How does a binder cover exposed hydrophobic side chains when acidic and polar groups sit right beside them? This site on the target, a carrier domain-containing protein, poses that problem: its mostly helical surface mixes leucine, valine and isoleucine with aspartate, glutamate and asparagine.

Target sequence: MKNIDKLKKILIEIFKIENIDEITDEMGPNDIKDWDSLAHVELVNALEEEFEINLDVIDISRMYTIGDIKKILNKYEVEI

Starting minibinder, 79 residues: SEEEEAEELESELSPEARRLVERAARLLANADEEGGLDPPTNIEILVIAKAAVGRSPALRRKFRKVVVIKARLLRRRRQ

This is the structural model for those sequences.
Amino acid sequence: MKNIDKLKKILIEIFKIENIDEITDEMGPNDIKDWDSLAHVELVNALEEEFEINLDVIDISRMYTIGDIKKILNKYEVEI
Amino acid sequence: SEEEEAEELESELSPEARRLVERAARLLANADEEGGLDPPTNIEILVIAKAAVGRSPALRRKFRKVVVIKARLLRRRRQ
């Protein structure tokens, strides 16, 4: 399974997304209704488990859009 | 069930860490009352997890998972 497909699966589950193809890199919590504080913590756990990485607090706090998530994963050598 | 999962995960935590789970769960449950993402609350949860279980990434993930489950349960009891 490619990394982008793994990420899509996580996003669908955590944010309860019905149509993943409508999600763009510019979307954040203001665009994705279910992206609240609880979901953000779930997201961190899911990303760390799936990609076997350990995100630091600063990087987690900078995950404000889908594009930000992709950039940070690349920082941790998860190519997306 | 989520309650059973939380109890099993919590059994791996010290009594001090369990007290910190309760504090973190209340913070997280309250953060979402107005909707949306609250960055200061998220940072505080992450700091609490590190203080509670130290440098073990696996234990920190378990801590955060228990926190999420308990926060979700707290929200349901309010409704």
């Amino acid at each position: 399974m490619k990394n982008i497909d793994k990420l899509k699966k996580i996003l669908i589950e955590i944010f309860k997304i019905e149509n993943i193809d409508e999600i763009t890199d510019e979307m954040g919590p203001n665009d994705i209704k279910d992206w609240d504080s609880l979901a953000h913590v779930e997201l961190v756990n899911a990303l760390e488990e799936e990609f076997e990485i350990n995100l630091d607090v600063i990087d987690i706090s900078r995950m404000y859009t889908i594009g930000d998530i992709k950039k940070i994963l690349n920082k941790y050598e998860v190519e997306i | 069930s989520e309650e059973e999962e939380a109890e099993e995960l919590e059994s791996e935590l010290s009594p001090e860490a369990r007290r910190l789970v309760e504090r973190a769960a209340r913070l997280l449950a309250n953060a979402d009352e107005e909707g949306g993402l609250d960055p200061p609350t998220n940072i505080e949860i992450l700091v609490i997890a590190k203080a509670a279980v130290g440098r073990s990434p696996a234990l920190r993930r378990k801590f955060r998972k228990v926190v999420v489950i308990k926060a979700r349960l707290l929200r349901r009891r309010r409704q």

Nothing here is measured in a lab: the structures are predicted, and each effect is judged by a model's assessment of the interface.

## Mutant 1: Leu28→Glu and Arg64→Glu

Together, the binder mutations Leu28→Glu in helix 2 and Arg64→Glu in helix 4 are predicted to weaken binding greatly. Originally, Leu28 rests against target Ser37, Leu38 and Val41, while Arg64 touches target Val41, hydrogen-bonds to Asn45 and forms a salt bridge with Glu48. The mutant cannot be placed reliably, so its contacts are unknown. Negative charge plausibly suits neither spot, but the two effects cannot be separated. The starting design remains the running best.

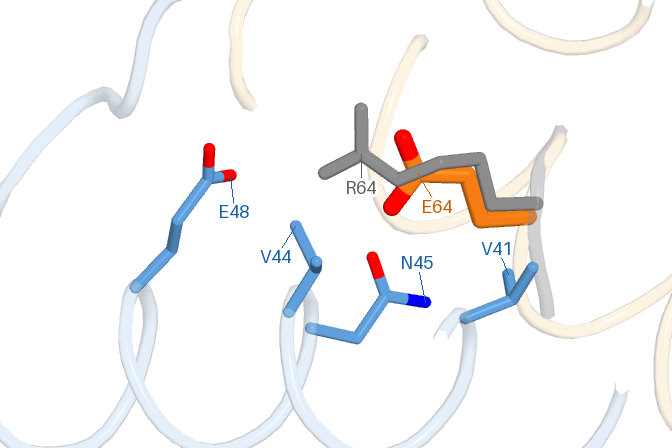
Arg64→Glu, laid onto the earlier design's pose, with the old side chain gray, the new one orange, and target Val41, Val44, Asn45 and Glu48 blue. Throughout, dashed lines are the polar contacts of just the one model drawn; the text goes by what most predictions agree on, which may be fewer bonds.

## Mutant 2: Lys65→Arg

Lys65→Arg in helix 4 is predicted to strengthen binding. The lysine only grazes target Asn45, whereas arginine forms a salt bridge with target Glu42. Since the charge is unchanged, the gain probably reflects the reach and shape of the guanidinium group. This mutant becomes the running best.

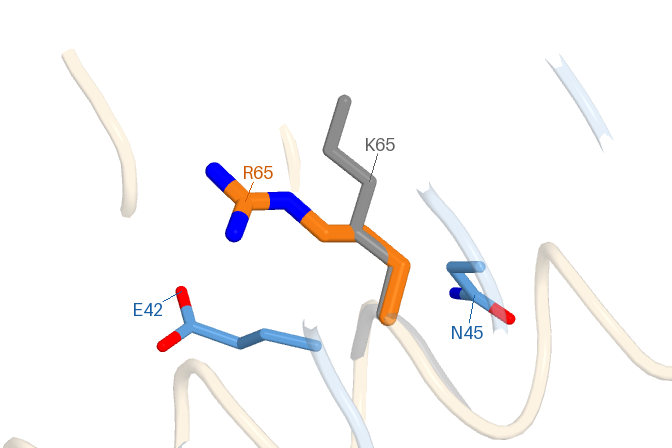
Lys65→Arg with target Glu42 and Asn45.

## Mutant 3: Arg61→Tyr

With Arg61→Tyr in helix 4, predicted binding weakens sharply. Arginine lies against target Asn45, pairs with Glu48 and hydrogen-bonds to Asn54; tyrosine keeps only the packing against Asn45. A neutral ring apparently cannot replace this polar network, and Arg61 stays.

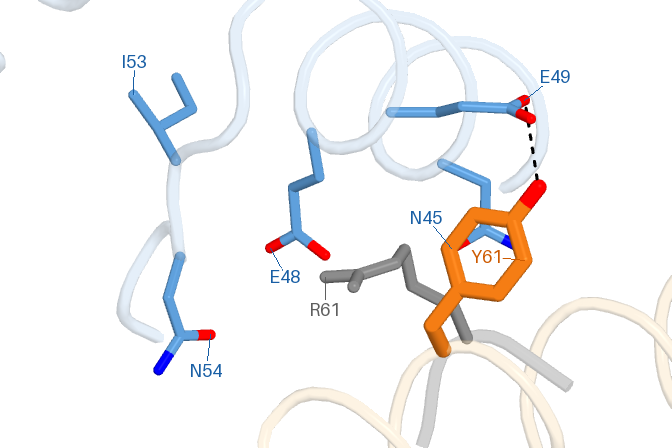
Arg61→Tyr with target Asn45, Glu48 and Asn54.

## Mutant 4: Val68→Lys

Val68→Lys in helix 4 is predicted to weaken binding severely. Valine fits against target Leu38, Val41 and Glu42, and the lysine mutant has no dependable docked arrangement. Despite the nearby acid, a long, charged side chain probably fits poorly against the two hydrophobic residues. The binder keeps Val68.

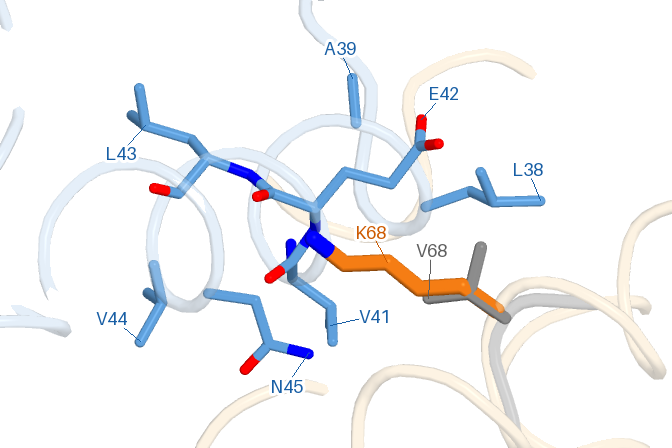
Val68→Lys, laid onto the earlier design's pose, with target Leu38, Val41, Glu42 and their neighbours.

## Mutant 5: Asp38→Ser

The loop mutation Asp38→Ser leaves predicted binding about the same. Both residues hydrogen-bond to target Ser37 through their backbone, which may be why the side chain matters little. The running best is unchanged.

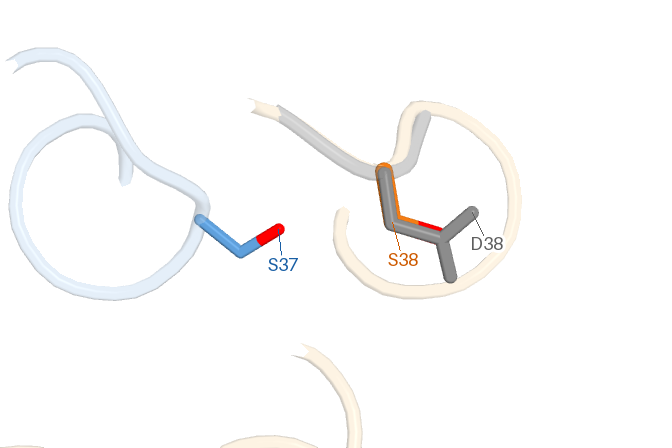
Asp38→Ser with target Ser37.

## Mutant 6: Arg64→Tyr

A large weakening of binding is predicted for Arg64→Tyr. Tyrosine leans on target Asn45 but gives up arginine's hydrogen bond to it, along with the Glu48 salt bridge and Val41 contact. Binder Arg61 also loses its hold on target Asn45, suggesting that the disturbance spreads along the helix. The mutation is dropped.

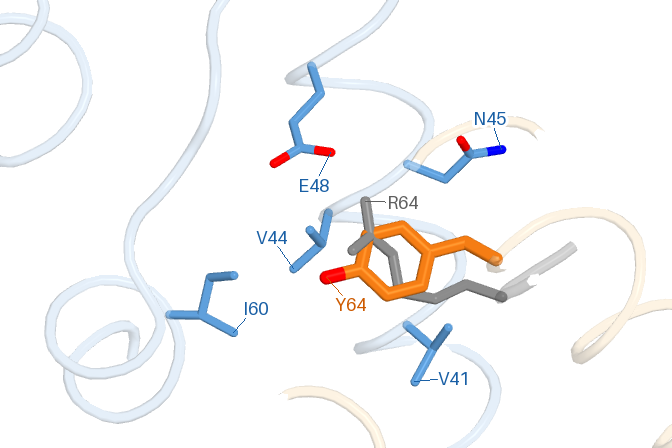
Arg64→Tyr with target Val41, Asn45 and Glu48.

## Mutant 7: Arg72→Glu

Arg72→Glu in helix 4 is predicted to weaken binding greatly. Both side chains touch target Leu38, but the salt bridge with target Glu42 gives way to two neighbouring negative charges. Exchanging attraction for repulsion is the likely cost, and Arg72 stays.

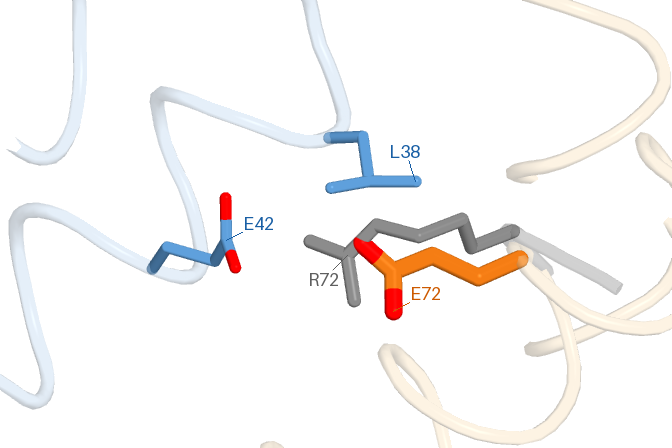
Arg72→Glu with target Leu38 and Glu42.

## Mutant 8: Asn42→Val

With Asn42→Val in helix 3, predicted binding strengthens greatly. Both residues sit against target Ser37 and His40, yet only asparagine hydrogen-bonds to Ser37, so the contacts do not explain the gain. Those bonds may not repay the cost of stripping water from the amide. This mutant, which also carries Arg65, becomes the running best.

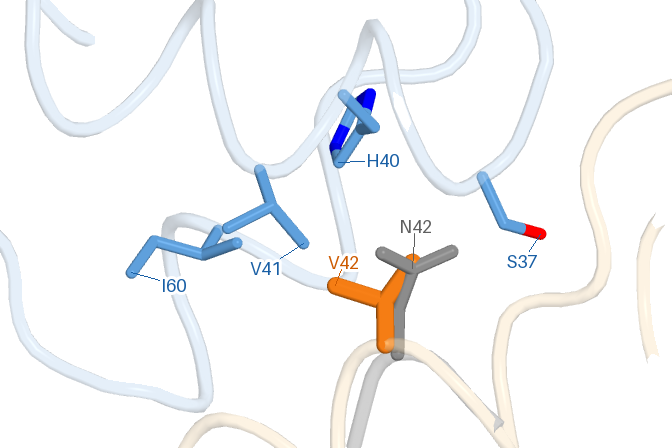
Asn42→Val with target Ser37, His40, Val41 and Ile60.

## Mutant 9: Leu46→Met and Leu73→Arg

Combining Leu46→Met in helix 3 with Leu73→Arg in helix 4 is predicted to strengthen binding. Leu46 covers target Val57 and Ile60, and the longer, flexible methionine reaches Val41 and Val44 too. Binder Leu28 and Ile45 also gain contact with target Val41, while position 73 makes no lasting contact before or after. Fuller hydrophobic packing is a plausible cause, although neither mutation is tested alone. Both enter the running best.

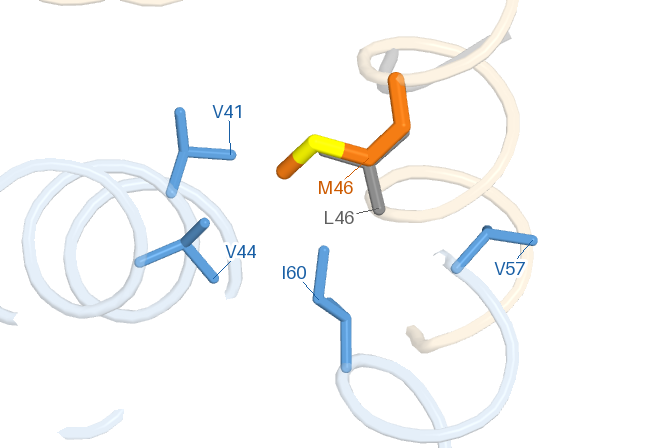
Leu46→Met with target Val41, Val44, Val57 and Ile60.

## Mutant 10: Ile43→Val

Ile43→Val in helix 3 makes little difference to predicted binding. The shorter side chain keeps target Val57 and loses Ser61, so the latter contact seems dispensable. The running best retains Ile43.

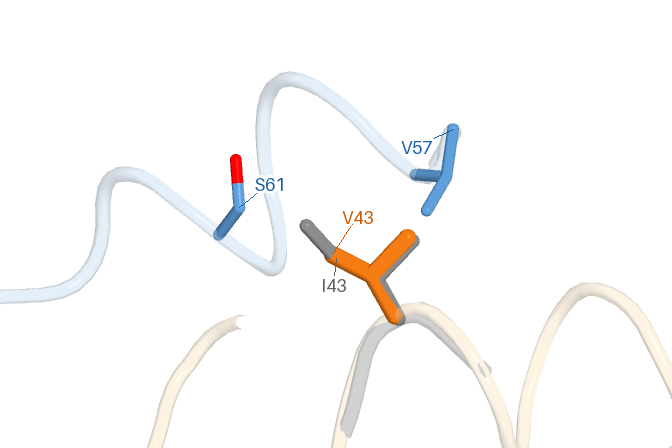
Ile43→Val with target Val57 and Ser61.

## Mutant 11: Arg61→Ser and Val68→Ile

The pair Arg61→Ser and Val68→Ile is predicted to weaken binding. Serine preserves the backbone hydrogen bond to target Asn45 but loses the Glu48 salt bridge. Isoleucine still meets target Val41 and Glu42, but no longer Leu38. Either loss could contribute, and neither mutation is kept.

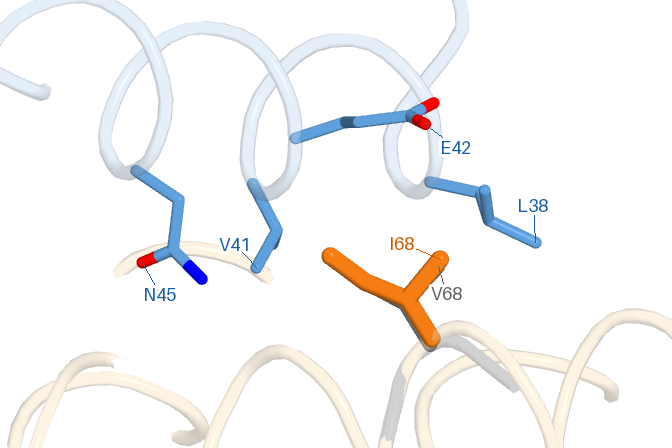
Val68→Ile with target Leu38, Val41, Glu42 and Asn45.

## Mutant 12: Arg61→Lys

Predicted binding weakens with Arg61→Lys. Arginine packs against target Asn45 and pairs with Glu48, whereas lysine only brushes them. Positive charge alone seems insufficient here, perhaps because the broad guanidinium group bridges the gap better. Arg61 stays.

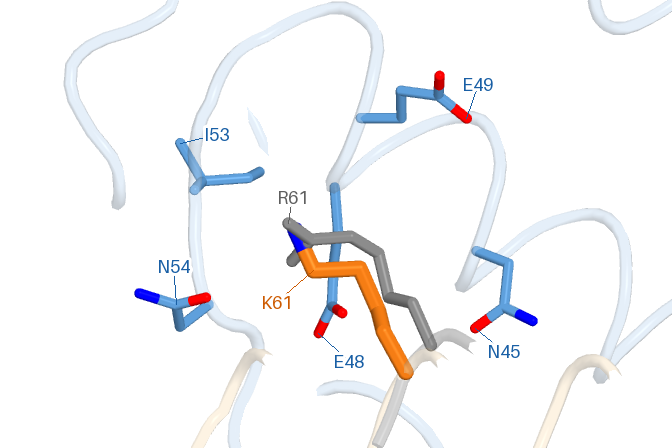
Arg61→Lys with target Asn45, Glu48 and Asn54.

## Mutant 13: Arg77→Ala

Arg77→Ala, near the end of helix 4, leaves predicted binding essentially unchanged. Neither residue makes a persistent contact with the target, which probably explains the indifference. The running best stands.

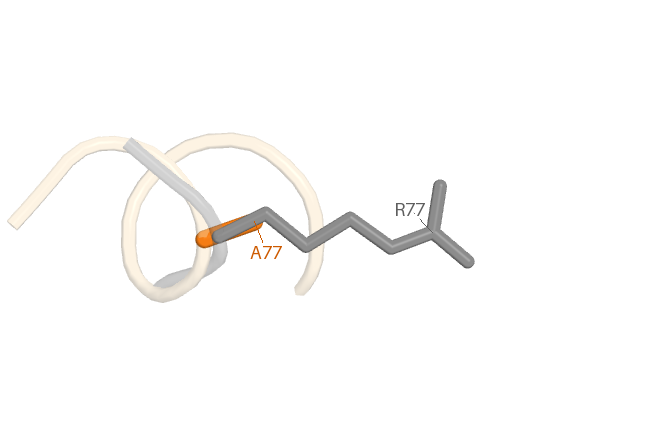
Arg77→Ala, with no target residue near enough to draw.

## Mutant 14: Leu37→Glu

No appreciable change in binding is predicted for the loop mutation Leu37→Glu. Glutamate keeps leucine's contacts with target Pro29, Asp36 and His40 and adds Trp35. Its methylene groups may supply the packing while its charge stays in water. The mutation is not carried forward.

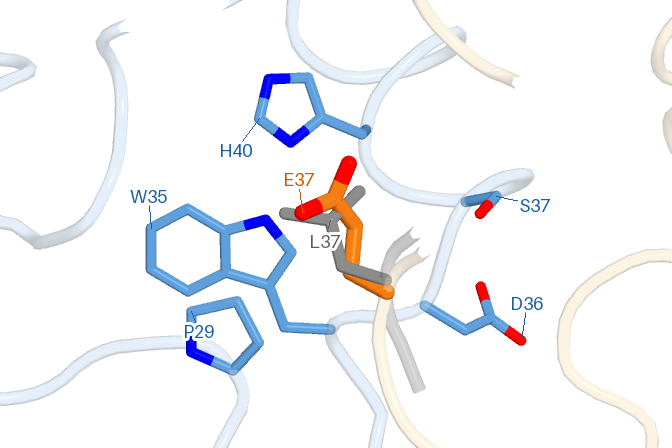
Leu37→Glu with target Pro29, Trp35, Asp36 and His40.

## Mutant 15: Val42→His

With Val42→His, predicted binding holds about level. Histidine, like valine, lies against target Ser37 and His40 without asparagine's hydrogen bonds, so this position seems to need packing more than strict hydrophobicity. Binder Arg65 loses its salt bridge with target Glu42 at no evident net cost, a caution against reading too much into one contact. The binder keeps Val42.

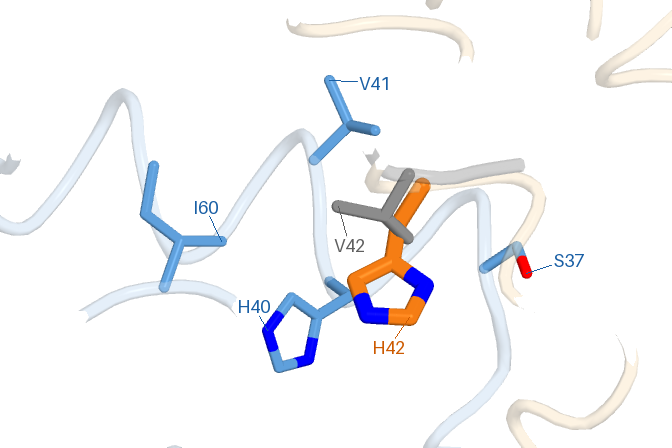
Val42→His with target Ser37, His40, Val41 and Ile60.

## Mutant 16: Ala31→Phe and Arg72→Lys

Ala31→Phe in helix 2 and Arg72→Lys together leave predicted binding much as it is. Alanine skims target Ser37, and phenylalanine finds no regular partner. Lysine preserves both the packing against target Leu38 and the Glu42 salt bridge, suggesting that either positive residue can serve. Neither mutation is adopted.

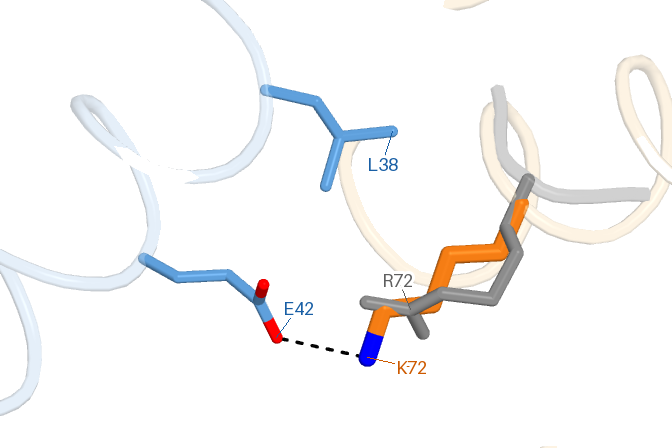
Arg72→Lys with target Leu38 and Glu42.

## Mutant 17: Arg64→Thr

Arg64→Thr is predicted to weaken binding sharply. Threonine still hydrogen-bonds to target Asn45 but loses the packing against Val41 and Asn45 and the salt bridge with Glu48. Binder Arg61 loses its own bridge to that glutamate, and leaving the acid without either partner probably accounts for much of the cost. Arg64 stays.

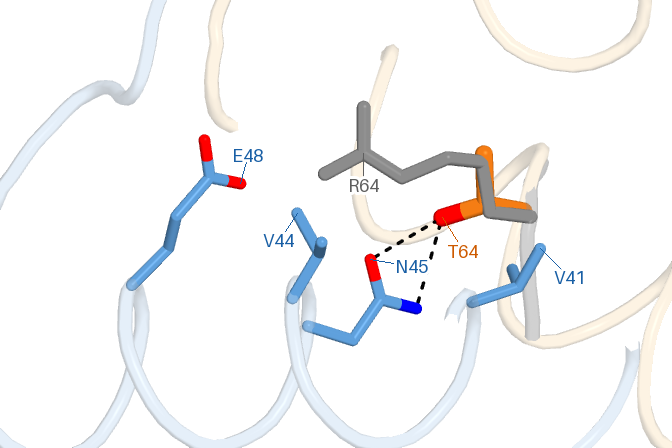
Arg64→Thr with target Val41, Val44, Asn45 and Glu48.

## What the target wants

The overall best is mutant 9, which carries Asn42→Val, Leu46→Met, Lys65→Arg and Leu73→Arg. Its interface is modelled with confidence, and it is predicted to bind far more strongly than the starting design.

Final sequence: SEEEEAEELESELSPEARRLVERAARLLANADEEGGLDPPTVIEIMVIAKAAVGRSPALRRKFRRVVVIKARRLRRRRQ

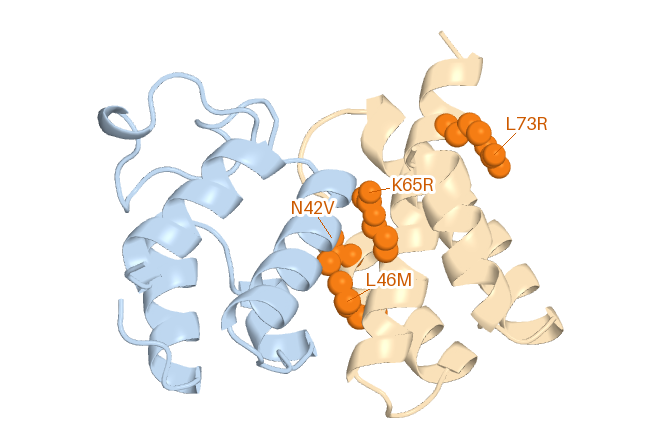
The final complex, with the target pale blue, the binder pale orange and the side chains that differ from the start as orange spheres.

The predictions favor a positively charged face on binder helix 4. Arg61 and Arg64 engage target Asn45 and Glu48, and every mutant replacing either fares worse, even with lysine at 61. Binder positions 65 and 72 pair with target Glu42, with arginine preferred at 65 and lysine apparently acceptable at 72.

They also favor nonpolar cover for the target's hydrophobic patch: binder Leu28 and Val68 over target Leu38 and Val41, and binder Met46, tested only alongside Arg73, over target Val41, Val44, Val57 and Ile60. At binder position 42, valine or histidine is preferred to asparagine, while binder positions 37, 38, 43 and 77 tolerate the changes tried. The changes to avoid, according to the predictions, are lysine at binder position 68, an acid facing the target's glutamates, and the loss of either arginine that holds target Glu48.